The target is the carboxypeptidase regulatory-like domain-containing protein from Bacillota, possibly a single domain of it.

Target sequence: MLLDGYVKSKNNTPIAGAKIEIKNNSFATIYCAESNEDGYYQFDIPEGKYPFLTAVKGYAVNYLEYWCQNIPLSENTSLDISFDTLEIYGLHVFSVKGAGNGLMIYFRPMSLVKFQQGNENIAPDDISIHVKVDGEETAIIAKNTVAELAADREMTAYLIQVEGTDAWNKIEIQIVDTDSHYGAAAIFNPCV

Starting minibinder sequence: MEITERRLQIIKRALSKIFRKFGPSPMSNQLRAEVFALAENSEDDDEFLESLEELFKEFGIDLD

Folding the sequences together gives this model.
Amino acid sequence: MLLDGYVKSKNNTPIAGAKIEIKNNSFATIYCAESNEDGYYQFDIPEGKYPFLTAVKGYAVNYLEYWCQNIPLSENTSLDISFDTLEIYGLHVFSVKGAGNGLMIYFRPMSLVKFQQGNENIAPDDISIHVKVDGEETAIIAKNTVAELAADREMTAYLIQVEGTDAWNKIEIQIVDTDSHYGAAAIFNPCV
Amino acid sequence: MEITERRLQIIKRALSKIFRKFGPSPMSNQLRAEVFALAENSEDDDEFLESLEELFKEFGIDLD
């Protein structure tokens, strides 16, 4: 089965030489590919479900990382990847009974600039969040932050609600901070 | 329809307590996923809170 696509930065600029890895549930790399001068990458791999895909170039120097979860490779599939200096970590989607038209989305954003400045909290100060459910732009019903505090560490996570039902197949998220730094991630429904 | 304020506050409190105990760790990631599964499968907020308290006992977390 073919899994391919293009790797680009926030300005639609190809990222050449990005390392794209498919990982198992133990985060061990099982397949590896590299983007070319046009940002194109490909895998020719068995049909299956793949827990993780990551894309990275110059991690923590030039860029952060892209994550995609629960890839259902049952046919030839295209996955376009974008990443820059923000990262969406720990992306998780769940529903809540009684909130029937809504999906809950958790993630922790991280900023390369905040990391390079040595900040305890590496979350960006504020973000705009853009959600696509099955390729369609989707409204955010509610946006909440979670303060995750430990003794000498703090993190800011987001817990948002978007329109949608539990019948979703793919969710894509993009975030932009107040200085126009960018990050993206995707997740496929693990129950398909 | 929005998530109830009570359910939201229970989730936020749970996530904060997990992070307070285990920091940014594999244990925190695992417990967070379990909290979301309980939020998804519980019929109402009382059931959710009860199930969450049982889970947290196993890991020495006091939700109060």

None of these binders has been made or tested, so every structure and binding effect here is a computed prediction.

How does a design with P24Q, in the loop between the binder's first and second helices, fare against the starting design?

Result: It is predicted to fare better, and P24Q is carried forward. The proline rests against target R153. Glutamine instead lies against target Y89 and hydrogen-bonds to target R108, while binder N29 gains a hydrogen bond to Y89. A flexible polar side chain may suit this polar patch better than proline, whose ring cannot make hydrogen bonds.

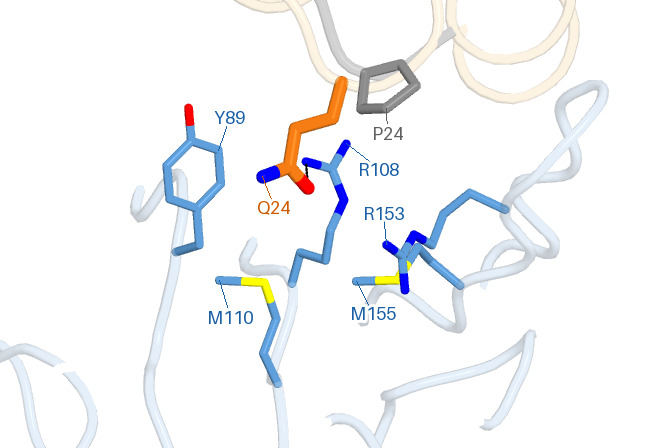
P24Q, with the old side chain in gray, the new one in orange, and target residues including Y89, R108 and R153 in blue. The close-ups each come from a single predicted structure, whose polar contacts are dashed; some don't hold up in repeat predictions, and the text doesn't count them.

Suppose you need a binder at least as good as the best design so far. Does F19M, in the first helix, clear that bar?

Result: No, it is predicted to fall short, and F19 stays. The phenylalanine ring touches target R108, E148, L149, A150 and M155. Methionine keeps E148 through A150 but loses R108 and M155. The likely cost is reduced packing, which a new backbone hydrogen bond between binder R20 and target L149 does not appear to repay.

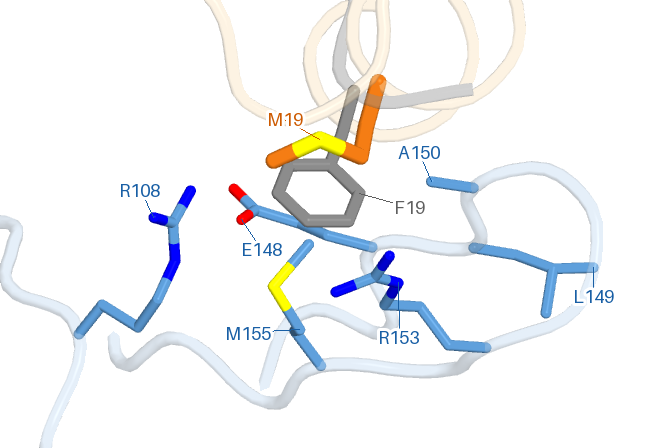
F19M beside target R108, E148, L149, A150 and M155.

Is there any binding benefit from F36I/S42R, which changes the second helix and the loop after it?

Result: None. The pair is a large predicted liability and is dropped. Binder F36 sits against target H92, F94 and Y106, whereas S42 only grazes target K97. The new design cannot be placed reliably on the target, so its contacts are unknown. Removing a ring from an aromatic cluster is a plausible cause, but a contribution from S42R cannot be excluded.

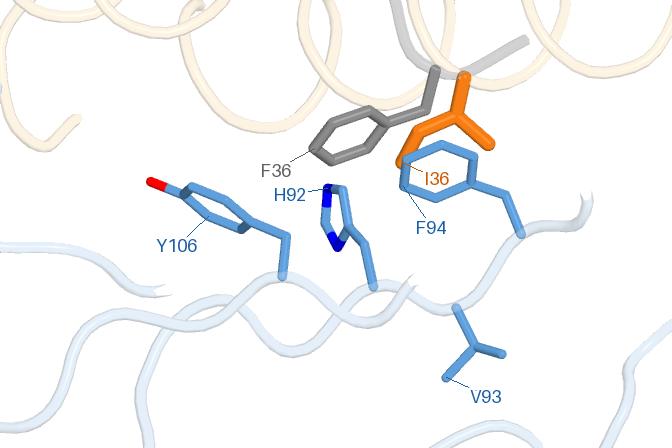
F36I beside target H92, F94 and Y106.

True or false: compared with the best design so far, F36Y changes binding very little.

Result: False; predicted binding deteriorates sharply, and F36 stays. Tyrosine only adds a hydroxyl to the ring that meets target H92, F94 and Y106, yet no trustworthy binding arrangement emerges. The site may lack room or a hydrogen-bond partner for that group. Together with the previous design, this suggests a close fit to phenylalanine.

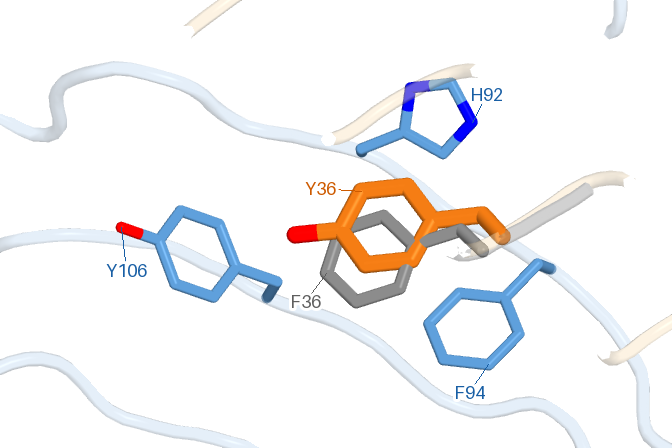
F36Y among target H92, F94 and Y106.

Can you tell whether E40W, in the second helix, improves the binder's affinity?

Result: Predicted affinity drops steeply, so E40 stays. The glutamate lies against target F94 and S95 and hydrogen-bonds to the serine's backbone and side chain. With tryptophan, the binder's position becomes uncertain. Its bulky ring system probably cannot fit where the helix runs so close to the target strand.

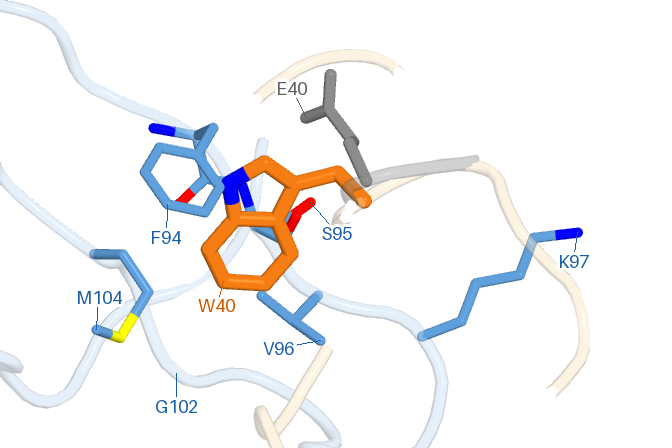
E40W laid onto the earlier design's pose, near target F94, S95, V96 and K97.

Does R7Y/N29I, with substitutions in the first and second helices respectively, tend to improve or spoil binding?

Result: It tends to improve predicted binding, and both substitutions are carried forward. Y7 keeps the arginine's contact with target V96 and extends to G98. I29 gives up the hydrogen bond to target Y89 and finds no lasting partner. Binder A39, E40 and S42 gain backbone-to-backbone hydrogen bonds with target K97, S95 and G98, respectively. Meanwhile, binder E2 leaves target I141, binder I11 leaves target F94, and binder Q24 loses its bond to target R108. Closer seating along target S95 to G98 may outweigh these losses, though neither substitution can be credited alone.

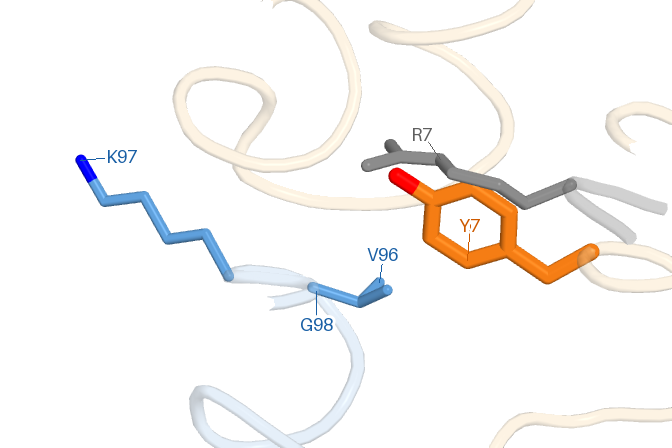
R7Y beside target V96, K97 and G98.

How does S16R, in the first helix, fare compared with the best design so far?

Result: It fares better in the prediction, and S16R is carried forward. Serine hydrogen-bonds to the backbone of target A147, whereas arginine merely brushes V146 and A147. These contacts do not explain the gain.

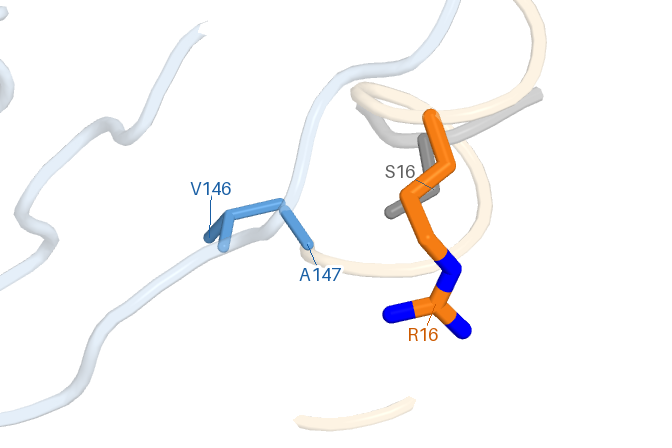
S16R beside target V146 and A147.

Does L15E/E40T, which alters the first and second helices, at least match the best design so far?

Result: No, it is predicted to fall far short and is dropped. Binder L15 nestles against target Y106 and V146, and E40 meets target F94 and S95. The new design has no dependable placement. Burying a charge in the leucine's hydrophobic site would be costly, and threonine is a poorer helix former than glutamate, so either substitution could contribute.

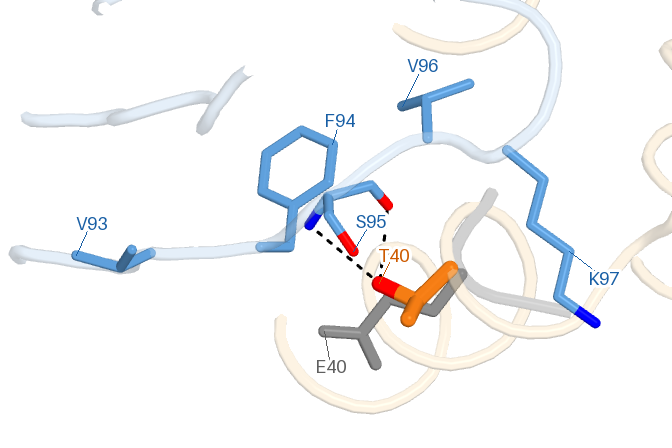
E40T near target F94, S95 and K97.

Is there any binding benefit from the loop substitution Q24E?

Result: Neither benefit nor harm is predicted, so Q24 stays. In the best design so far, the glutamine hydrogen-bonds to target R153. Glutamate rests against R153 and forms a salt bridge with target R108. The charges are complementary, but the cost of drawing them out of water may cancel the attraction.

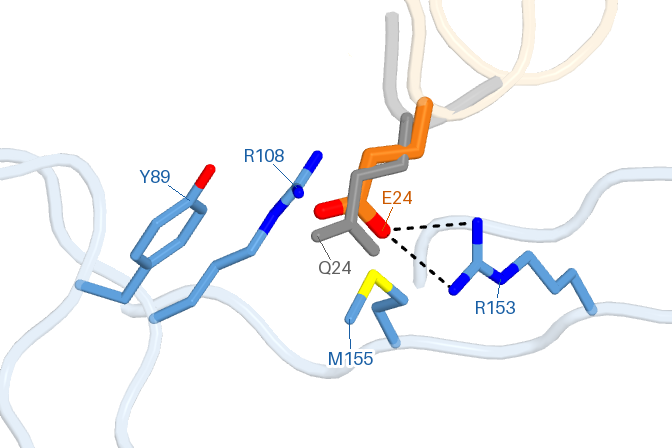
Q24E near target Y89, R108, R153 and M155.

True or false: R20Q, in the first helix, leaves binding close to that of the best design so far.

Result: True, as computed, and R20 stays. Arginine only skims target L149, and glutamine touches L149 and A150 just as lightly. Binder Q24 regains its hydrogen bond to target R108 without evident benefit. Position 20 seems to lie at the margin of the interface.

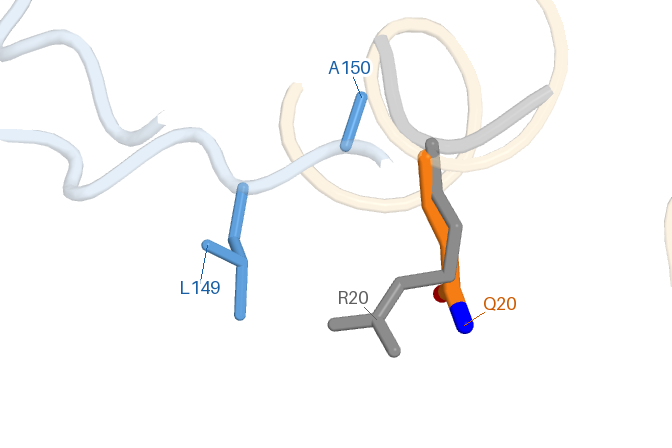
R20Q beside target L149 and A150.

Would you expect M1V, at the binder's N terminus, to improve affinity?

Result: Predicted affinity holds steady, and M1 stays. Valine loses the methionine's contact with target A99 but keeps the backbone hydrogen bond to target Q161, while binder E2 returns to target I141. A bond made through the backbone needs no particular side chain, which may explain the tolerance.

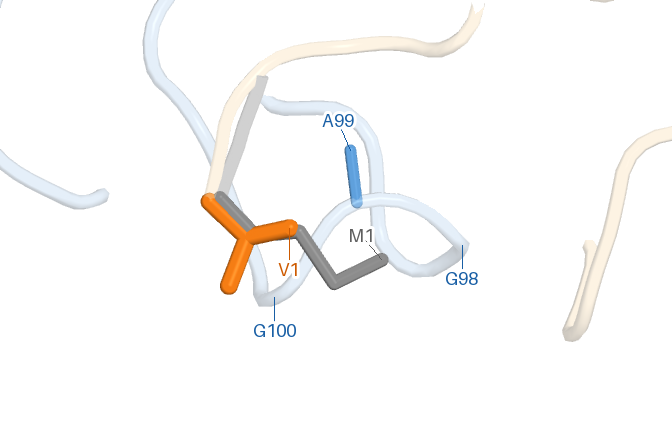
M1V near target G98, A99 and G100.

Does L15M, in the first helix, tend to improve or spoil binding?

Result: It tends to spoil modelled binding, so L15 stays. Methionine touches target Y106 and V146 just as leucine does. Elsewhere, binder I3 gains contact with target Q161 and binder R32 is no longer close to the like-charged target R108, but binder F19 loses target M155. These mixed changes offer no clear explanation, though branched leucine may fill the site more snugly.

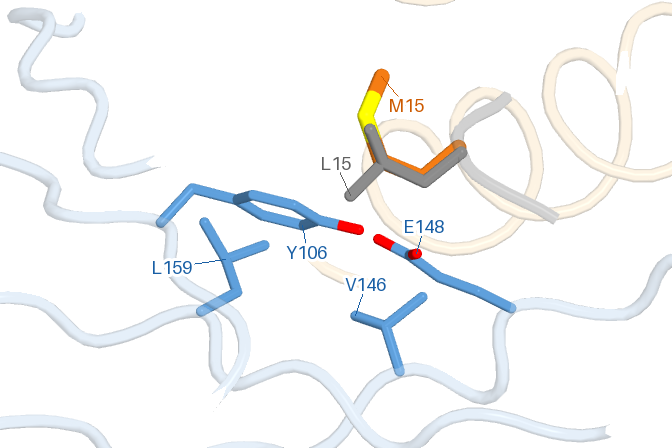
L15M among target Y106, V146, E148 and L159.

How does F19T fare against the target, compared with the best design so far?

Result: It is predicted to fare about equally, and F19 stays. Threonine gives up the ring's contacts with target R108, L149 and M155, keeps E148 and A150, and adds a hydrogen bond to E148. Binder R20 gains a backbone bond with target L149, and binder Q24 settles against target M155. The bond to E148 and the extra Q24 contact, both absent with F19M, may compensate for the missing ring.

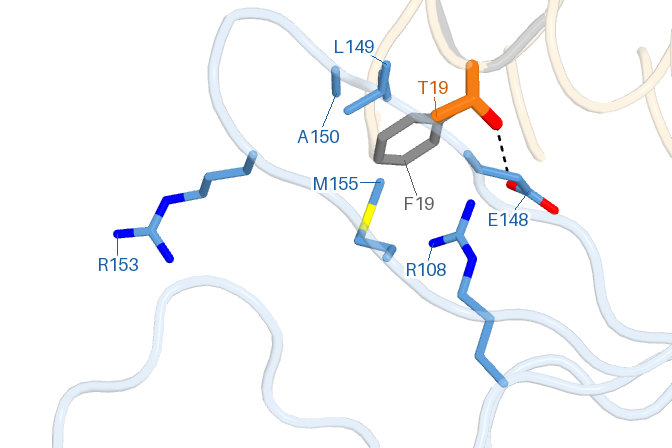
F19T beside target R108, E148, L149, A150 and M155.

With the best design so far as the bar, does E40A/E43Q, in the second helix and the following loop, clear it?

Result: Yes, it roughly matches it in the prediction, though neither substitution is kept. A40 loses the glutamate's side-chain contacts with target F94 and S95 but retains the backbone-to-backbone bond with S95. Q43 still leans on target K97, without the salt bridge. Neither negative charge appears essential, which supports bulk as the trouble with E40W.

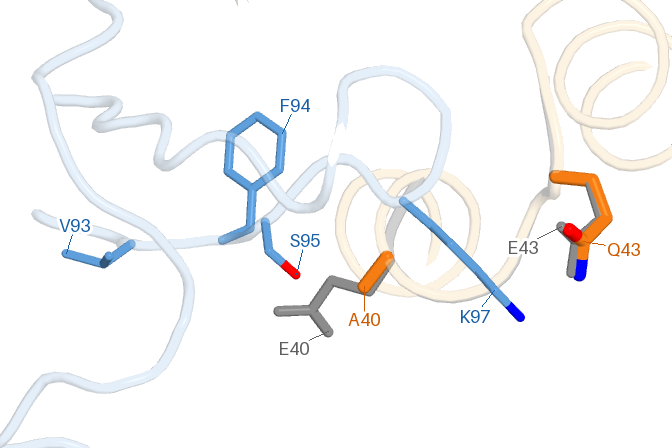
E40A/E43Q near target F94, S95 and K97.

Is there any binding benefit from R20V/A39W, in the first and second helices?

Result: None. The pair is a severe predicted liability and is dropped. Binder R20 hardly reaches target L149, but A39 tucks against target F94 and shares a backbone hydrogen bond with target K97. No reliable bound structure emerges for the new design. Since position 20 tolerates glutamine, crowding by W39 is the likelier cause, although it is not tried alone.

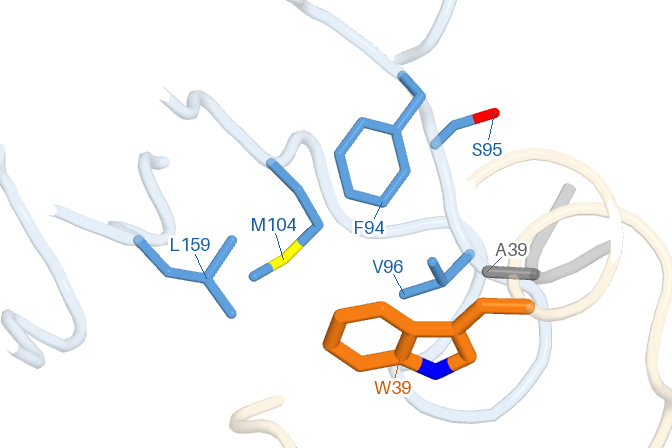
A39W near target F94, S95, V96 and M104.

The best design overall carries R7Y/S16R/P24Q/N29I. It is predicted to bind far better than the starting design, with a confidently modelled interface.

Final sequence: MEITERYLQIIKRALRKIFRKFGQSPMSIQLRAEVFALAENSEDDDEFLESLEELFKEFGIDLD

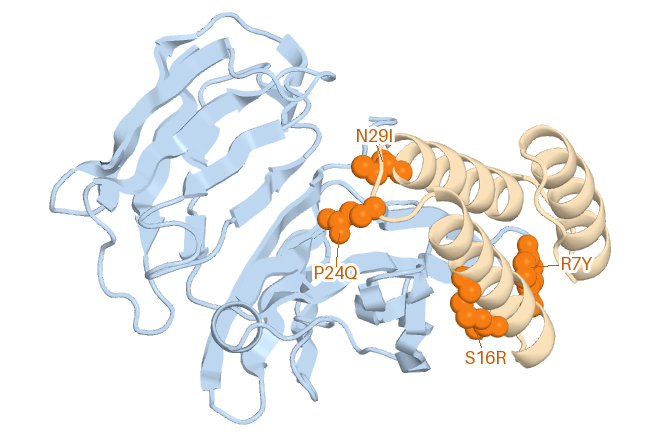
The final complex, with the target in pale blue, the binder in pale orange, and the side chains of R7Y/S16R/P24Q/N29I as orange spheres.

The predictions favor a binder that lays closely fitting nonpolar side chains across the target's strands, especially phenylalanine at 36 against target H92, F94 and Y106, and leucine at 15 against target Y106 and V146. Binder position 19 does well with either phenylalanine's broad packing or a hydrogen-bonding threonine, and position 24 with glutamine or glutamate near target R108 and R153. Y7 and I29 are favored as a pair, and R16 is favored for reasons the contacts leave open.

Binder positions 39, 40 and 42 make backbone hydrogen bonds along target S95 to G98, an approach that accommodates alanine at 39 and glutamate or alanine at 40. Positions 1, 20 and 43 tolerate at least modest changes. The predictions argue against tyrosine at 36, tryptophan at 40 and methionine at 15 or 19. With less certainty, because each comes paired with another substitution, they also discourage glutamate at 15, isoleucine at 36 and tryptophan at 39.